A nanobody against a Mur ligase C-terminal domain

The target is a Mur ligase C-terminal domain-containing protein from Alphaproteobacteria: MKNSLAVLACLSALGVDIMRSLPALARVSAPAGRGARTLFDTPDGPILLIDESYNANPASVRAALAAMATTPREAYPRRVAVLGDMLELGQAAADLHRGLKDAIDAAGVDLVLACGPQMRLLFDGLTPGQRGAWAETSLALVEALIDTVRPGDVVMIKGSLGTNMAPLLAALMARFRPARSGG

The starting binder is a nanobody, numbered sequentially rather than by an antibody scheme: QVQLVESGGGLVQAGGSLRLSCAASRRTDSFYGMAWFRQAPGKEREFVAKITWRSDRTTYGDSVKGRFTISRDKGKNTVYLQMDSLKPEDTAVYYCAAQEGGYVTVSEEDFDYWGQGTQVTVSS

Computed backbone of the complex, before any changes:
């Protein structure tokens, strides 16, 4: 990934008009796991992956849900949240996981896939229509994720670093092959 | 409400085969999966086989792997259990179960609907 500040400095040193270069630099994507977006162009329509998987706490999960909710329903009719346990929450962990339901509802999330014993507490409280799949680990959730995601989905993946959401990201990349790497 | 009705149970000699069927009373497109469990006299109910409804992925209990096959008819609301190389230890009441919630585990508490069961007896 190019360092945008270093690129601008190099262009200025060569006498290039920085203002003409700014639109190209605006396409620099967010870092992996911190909001990176990947578009899958399938024959039956697009799938959008929002990779928020670097880490998770209650505030960052709520923010990621709200951000996913800004995607237009016309382009992505179904919102799929893929959530792994938030770690290191102490005695409040159960309530903080259950409490994510109000943010899920507010974001208009259509399906939840979840992994980990704490996220089971959230999953159990979802409506039947919102329950996509729950597994004990991210690896055990992979097959359900691949079977669930379809054209028209925006998929947001988030969990604590120790929950290791990487297998889910890798499985989507392998199944759908992105049109725009680094996105 | 969903009703599940098992059929195909009976008496068979060791080494023989039976095919169980389970019909659901309504469309199953909301189901995540369907499964077979069994309970021998005096024992806890145990998992036998599960099939996911969207992808036909199958899972088997260790005691039946290689001998039993779960399947479904895509045009019907029906799941099947083909039981081959039957042993007296397979004697049990066999229950059909279905889940709407997508719990990937095979624990009986994760299934929403249950049939009344069908008896399979395997004689020596």
């Amino acid at each position: 990934m190019k360092n945008s500040l270093a690129v601008l400095a190099c262009l200025s040193a060569l006498g290039v008009d920085i203002m003409r270069s700014l639109p190209a630099l605006a396409r620099v994507s967010a870092p992996a796991g911190r909001g990176a977006r990947t578009l899958f162009d399938t024959p039956d329509g697009p799938i959008l992956l929002i990779d928020e998987s670097y880490n998770a706490n209650p505030a960052s999960v709520r923010a990621a849900l709200a951000a996913m909710a800004t995607t237009p329903r016309e382009a992505y009719p179904r919102r799929v949240a893929v959530l792994g346990d938030m770690l290191e929450l102490g005695q409040a962990a159960a309530d903080l996981h259950r409490g994510l339901k109000d943010a899920i509802d507010a974001a208009g999330v259509d399906l939840v896939l979840a992994c980990g014993p704490q996220m089971r507490l959230l999953f159990d409280g979802l409506t039947p229509g919102q329950r996509g799949a729950w597994a004990e680990t991210s690896l055990a959730l992979v097959e359900a994720l691949i079977d669930t995601v379809r054209p028209g989905d925006v998929v947001m993946i988030k969990g604590s670093l120790g929950t290791n959401m990487a297998p889910l990201l890798a499985a989507l990349m392998a199944r759908f092959r992105p049109a725009r790497s680094g996105g | 409400q969903v009703q599940l009705v098992e059929s195909g149970g009976g008496l068979v000699q060791a080494g023989g085969s039976l095919r169980l069927s389970c019909a659901a009373s309504r469309r199953t497109d909301s189901f995540y999966g369907m499964a077979w469990f069994r309970q021998a006299p005096g024992k806890e109910r145990e998992f036998v086989a599960k099939i996911t409804w969207r992808s036909d992925r199958t899972t088997y209990g260790d005691s039946v792997k290689g001998r039993f096959t779960i399947s479904r008819d895509k045009g019907k609301n029906t799941v099947y259990l083909q039981m081959d190389s039957l042993k007296p230890e397979d004697t049990a009441v066999y229950y059909c179960a279905a889940q709407e919630g997508g719990y990937v585990t095979v624990s009986e508490e994760d299934f929403d609907y249950w049939g009344q069961g069908t008896q399979v007896t395997v004689s020596s």

The site centres on a target strand carrying Trp134, with helices on either side. In the binder's CDR3, Gly102 and Val104 form backbone hydrogen bonds with Trp134, and Thr105 rests against it. Binder Tyr103 lies against target Arg120, Phe123 and Trp134 and hydrogen-bonds to Asp124, while binder Asp110 forms a salt bridge with Arg120. From CDR2, Arg57 pairs with target Glu143 and Asp147, and Ser55 hydrogen-bonds to Asp147.

All structures and binding effects here are inferred by computation, not observed. Each mutant is built on, and compared with, the template, meaning the best design so far. Replacements are always in the binder.

1. With Tyr103Phe + Asp110Ala, predicted affinity falls sharply. The mutant has no reliable docked position. It removes both the hydroxyl that reaches target Asp124 and the carboxylate that pairs with target Arg120, and either loss could matter.

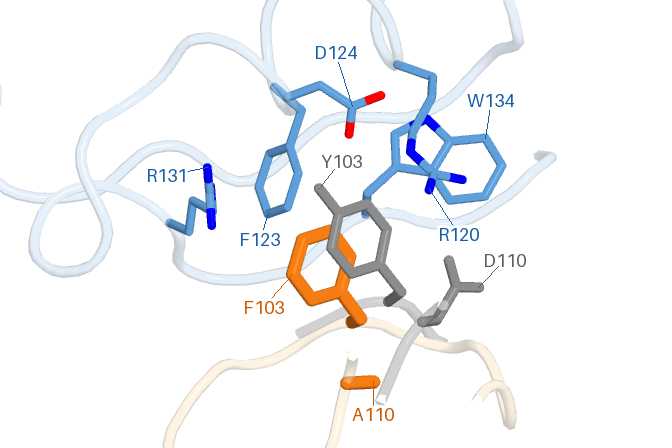
Tyr103Phe + Asp110Ala by target Arg120, Asp124 and Trp134, with old side chains gray, new ones orange and target residues blue. The close-ups each come from a single predicted structure, whose polar contacts are dashed; a bond that most other predictions lack is treated as absent in the text.

2. Arg54His + Arg57Lys makes the modelled interaction much weaker. In CDR2, Arg54 only grazes target Asp147 and Thr148, and histidine finds no lasting contact. Lys57 still pairs with target Glu143 but misses Asp147, which also loses its bond to binder Ser55. Arginine's broad guanidinium may span the two acids better than lysine's amine.

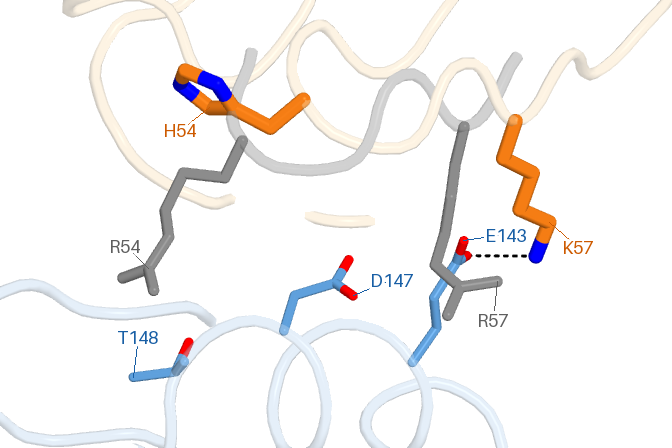
Arg54His + Arg57Lys by target Glu143, Asp147 and Thr148.

3. For Ser55Asn + Thr105Met, predicted affinity decreases greatly. Larger side chains replace the serine bonded to target Asp147 and the threonine touching target Trp134. Crowding is possible, but without a dependable model of the complex we cannot locate the problem.

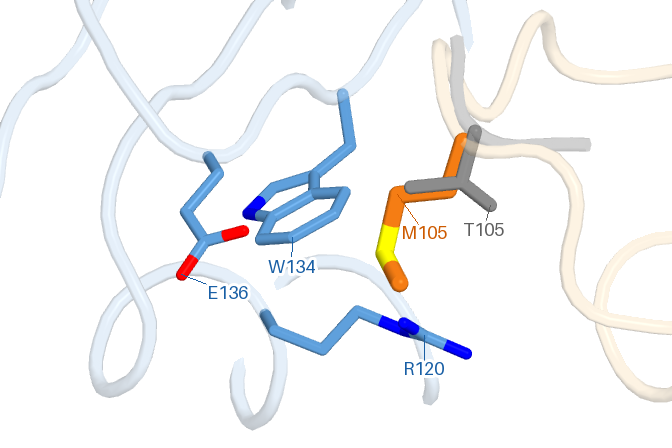
Thr105Met by target Arg120, Trp134 and Glu136.

4. With Gly33Ala + Ser55Gly, predicted affinity rises, and this becomes the template. Position 33, in CDR1, has no persistent target contact before or after. Gly55 gives up serine's hydrogen bond and merely brushes target Asp147. The contacts do not explain the gain, though a change in preferred loop shape might.

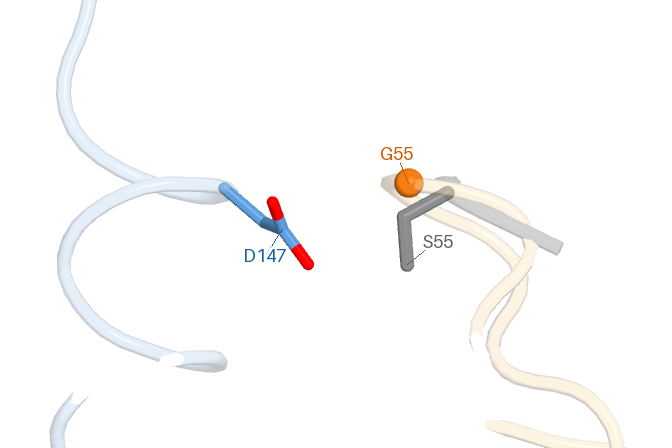
Ser55Gly by target Asp147.

5. Predicted affinity falls steeply for Arg57Glu + Gly101Arg. No convincing complex emerges. Glu57 would face target Glu143 and Asp147, trading attraction for likely repulsion. In CDR3, a bulky cation replaces a glycine that skims target Phe123 and Arg131, which could also be costly.

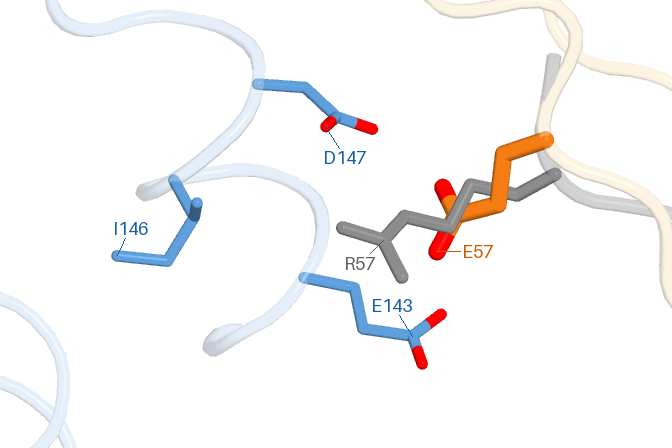
Arg57Glu by target Glu143, Ile146 and Asp147.

6. The modelled interaction gets far weaker with Arg57Gln + Tyr103Phe. Gln57 still touches target Glu143, but being neutral it forms no salt bridges. Phe103 keeps the ring contacts with target Arg120, Phe123 and Trp134 while losing the bond to Asp124. Packing alone appears insufficient, although we cannot apportion the loss.

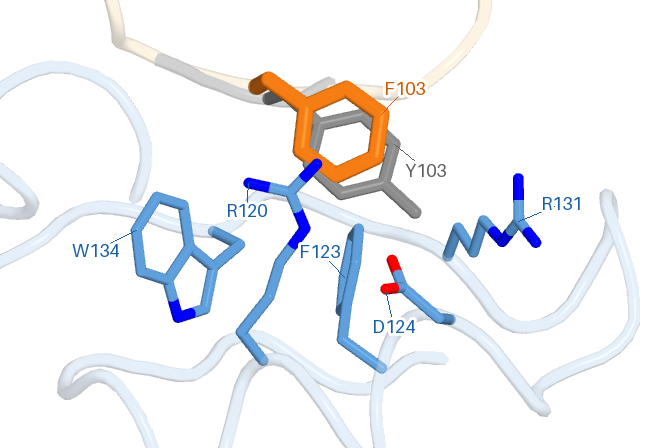
Tyr103Phe by target Arg120, Phe123, Asp124 and Trp134.

7. Gly55Glu + Val104Tyr brings a large decrease in predicted affinity. The binder has no trustworthy placement. Glu55 would put negative charge near target Asp147, and tyrosine may be too large for the space valine fills against target Trp134 and Ala135, disturbing the backbone pairing.

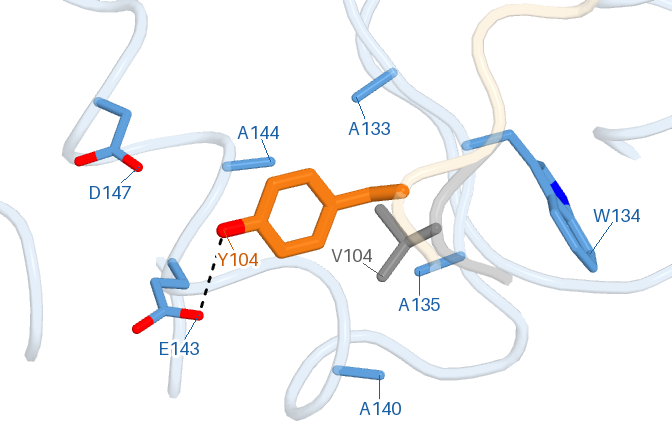
Val104Tyr by target Trp134, Ala135 and Ala140.

8. With Glu100Tyr + Tyr103His, predicted affinity falls a long way. Yet Tyr100 reaches target Pro128, where glutamate had no stable contact. His103 retains tyrosine's packing partners and its bond to target Asp124, adding one to Arg120, and binder Arg57 now leans on target Asp147. These contacts leave the decline unexplained.

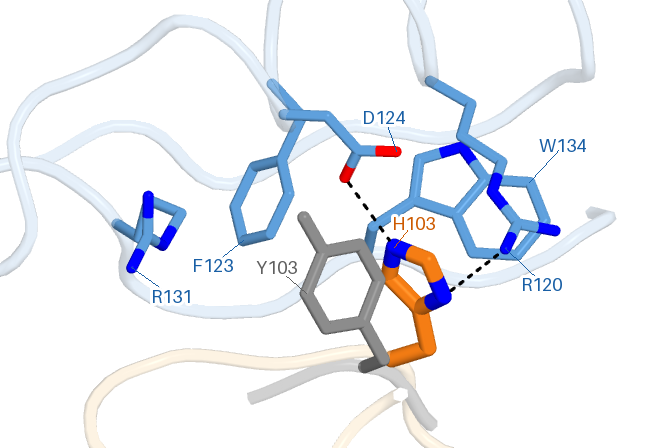
Tyr103His by target Arg120, Phe123, Asp124 and Trp134.

9. The modelled interaction gets stronger with Trp53Ser + Thr105Glu, and both replacements are carried forward. Position 53, in CDR2, has no lasting target contact either way. Thr105 has none in the template either, whereas Glu105 lies along target Ala135 and Glu136 and hydrogen-bonds to the Glu136 backbone, perhaps offsetting the nearby like charge. Binder Arg54 gains a bond to the target Gly132 backbone and packs against Thr148, while binder Arg57 settles against target Asp147. Either replacement could be responsible.

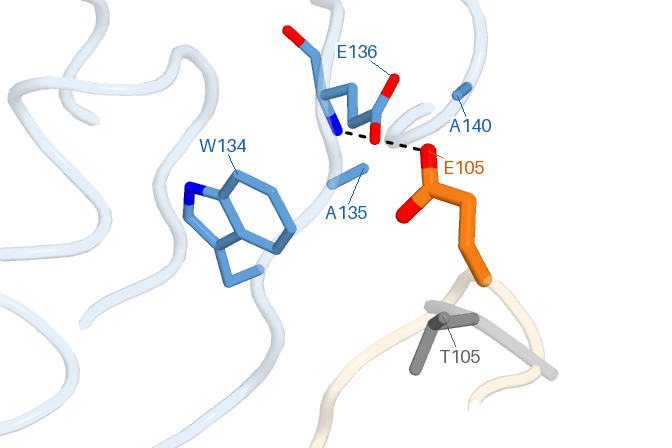
Thr105Glu by target Trp134, Ala135 and Glu136.

10. For Gly102Phe + Tyr103Asp, predicted affinity decreases drastically. The model cannot place this mutant with confidence. A large ring arrives where the binder's backbone pairs with target Trp134. Next door, a short acid replaces the ring covering target Phe123 and Trp134, and may be repelled by Asp124.

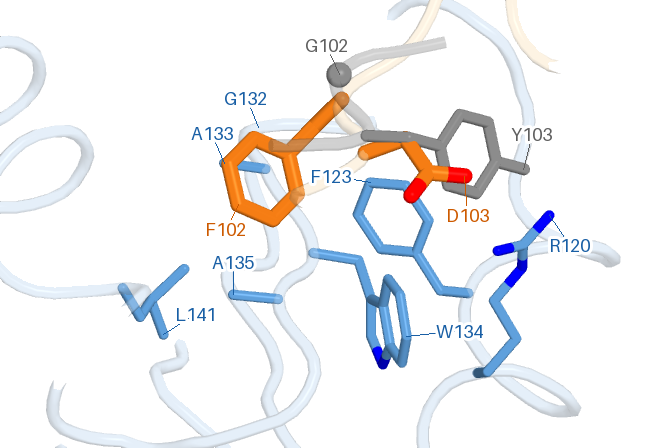
Gly102Phe + Tyr103Asp, laid onto the earlier design's pose, by target Arg120, Phe123 and Trp134.

11. Tyr32Met + Asp110Ser leaves the modelled interaction much weaker. In CDR1, Met32 packs against target Gly132, which tyrosine only grazed. Ser110, however, cannot maintain the salt bridge to target Arg120, a plausible cause. Binder Arg54 also loses hydrogen bonds to target Gly132 and Thr148, and binder Arg57 its packing against target Asp147.

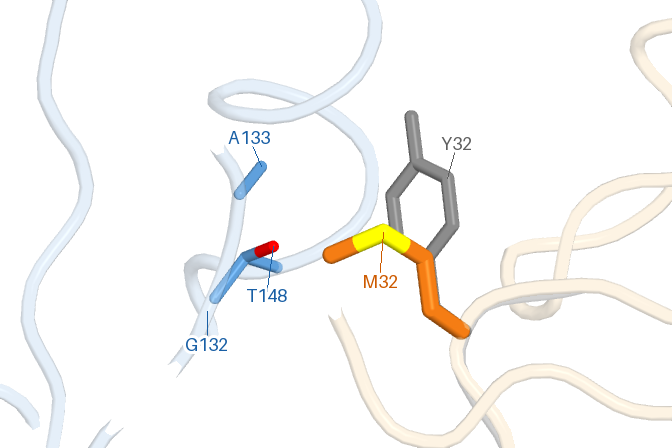
Tyr32Met by target Gly132, Ala133 and Thr148, with the old binder laid onto the new pose.

12. Predicted affinity increases with Phe31Arg + Gly102Glu, giving us a new template. In CDR1, Arg31 just reaches target Pro128, where phenylalanine had no regular contact. Glu102 keeps the backbone bond to target Trp134, adds one to Gly132 and packs against Ala133. Binder Glu100 now rests on target Pro128. Binder Arg54 gives up its bonds to target Gly132 and Thr148 and lies against Leu111, near the like-charged Arg78. Longer backbone pairing may underlie the gain, but neither replacement is tested alone.

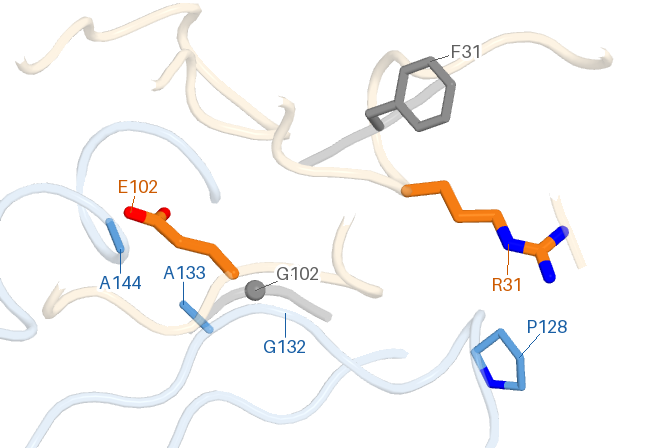
Phe31Arg + Gly102Glu by target Pro128, Gly132 and Ala133.

13. With Glu100Val + Asp112Glu, predicted affinity is essentially unchanged, and we keep the template. Valine lies against target Pro128 and Arg131 as glutamate does, suggesting that this contact needs no charge. At the end of CDR3, Glu112 forms a salt bridge with target Arg131 that the shorter aspartate lacks, yet the pair brings no net benefit.

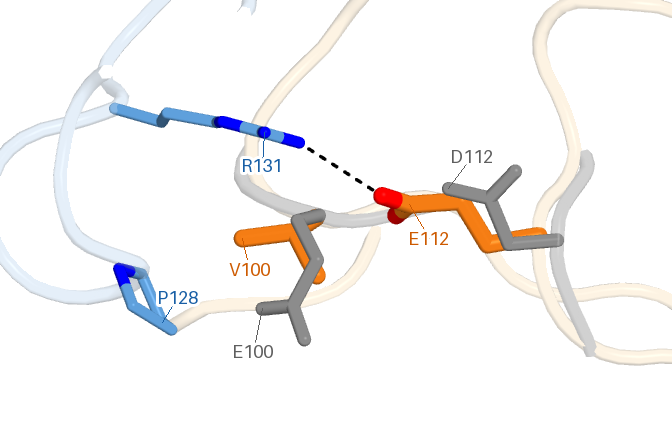
Glu100Val + Asp112Glu by target Pro128 and Arg131.

14. Gly101Asp + Glu102Ala makes predicted affinity fall heavily. No credible pose results. Alanine trims the residue lying against target Ala133, though it could still make backbone bonds. Gly101 only skirts target Arg131 and Gly132, but may allow a loop shape that aspartate disfavors.

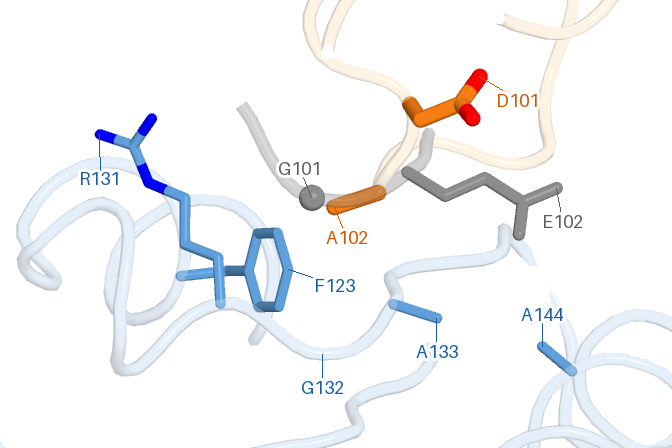
Gly101Asp + Glu102Ala by target Arg131, Gly132 and Ala133.

15. With Arg54Pro + Arg57Leu, the modelled interaction gets considerably weaker. The binder's placement becomes uncertain. Proline removes the long side chain lying against target Leu111 and Thr148 and restricts the CDR2 backbone. Leucine offers no positive charge to target Glu143 and Asp147.

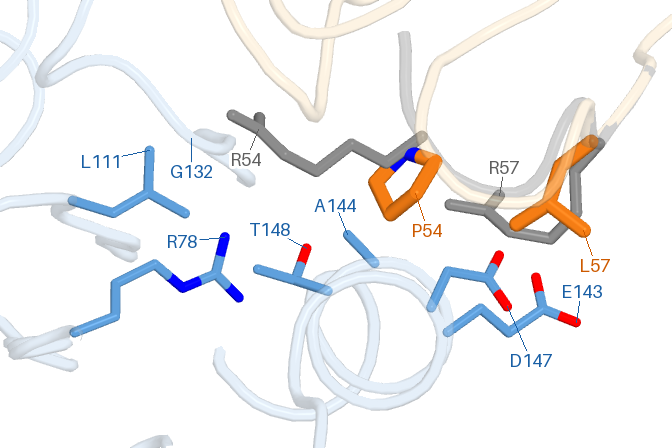
Arg54Pro + Arg57Leu, laid onto the earlier design's pose, by target Leu111, Glu143, Asp147 and Thr148.

16. Predicted affinity decreases sharply for Glu102Gly + Glu105Gly. There is no well-defined complex. The side chains lying along target Ala133, Ala135 and Glu136 are gone, and CDR3 may become too flexible. Earlier templates accommodate Gly102, so suspicion leans toward Gly105 or the combination.

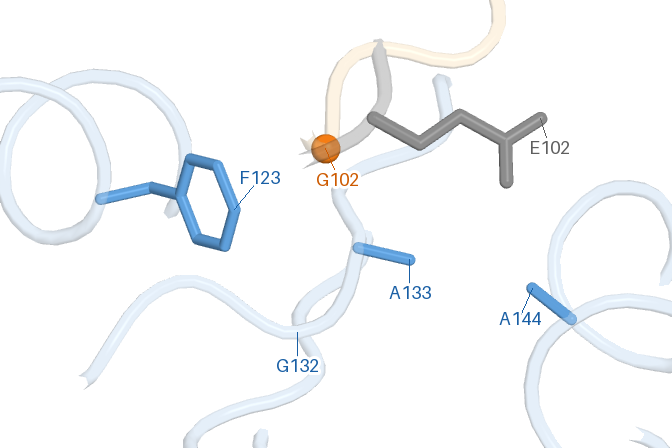
Glu102Gly by target Phe123, Gly132 and Ala133.

17. For Arg57Tyr + Tyr103Leu, predicted affinity falls substantially. Again the docking is unreliable. Tyr57 cannot form salt bridges with target Glu143 and Asp147, and Leu103 has neither a ring for target Phe123 and Trp134 nor a hydroxyl for Asp124.

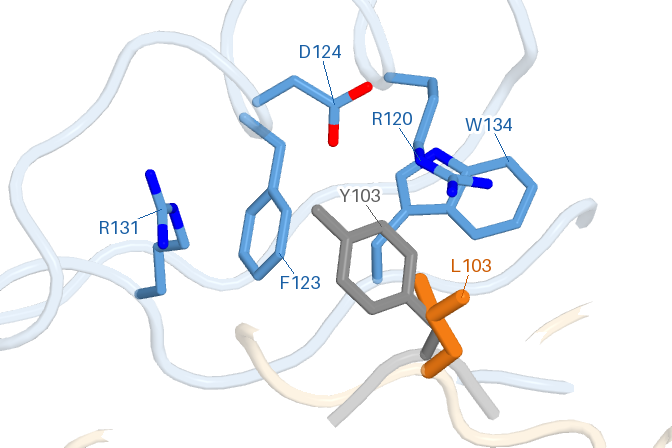
Tyr103Leu by target Arg120, Phe123, Asp124 and Trp134.

The best design overall is mutant 12, which carries Phe31Arg + Gly33Ala + Trp53Ser + Ser55Gly + Gly102Glu + Thr105Glu. Its interface is confidently modelled, and its predicted affinity is far above that of the starting nanobody.

Its sequence is: QVQLVESGGGLVQAGGSLRLSCAASRRTDSRYAMAWFRQAPGKEREFVAKITSRGDRTTYGDSVKGRFTISRDKGKNTVYLQMDSLKPEDTAVYYCAAQEGEYVEVSEEDFDYWGQGTQVTVSS

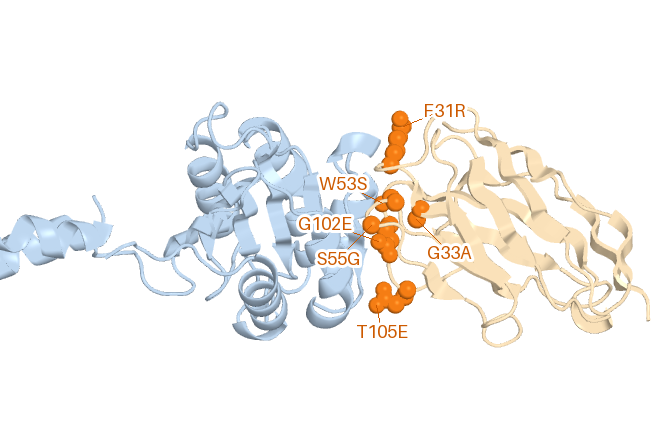
The whole final complex, with the target pale blue, the binder pale orange and side chains that differ from the start as orange spheres.

So what does this target want? Because replacements come in pairs, our reading of each position is an inference. The predictions favor a CDR3 that pairs its backbone with target Gly132 and Trp134. They favor glutamates at binder positions 102 and 105, which contribute packing and hydrogen bonds to the target backbone, with compact Val104 between them.

Around that core, the predictions favor Tyr103, whose ring and hydroxyl serve target Phe123, Trp134 and Asp124. They also favor charge matching on both flanks: binder Asp110 against target Arg120, and binder Arg57 against target Glu143 and Asp147. Every mutant altering Arg57, Tyr103 or Asp110 has much lower predicted affinity, even when the substitution is conservative. Binder Arg54 supplies further packing against target Leu111 and Thr148, while position 100 accepts glutamate or valine.

The models argue against side chains larger than serine at binder position 55, charged residues in place of Gly101, aromatic bulk at 102 or 104, and glycines at both 102 and 105. Extra contacts at the rim, even a salt bridge to target Arg131, do not by themselves promise a stronger modelled interaction.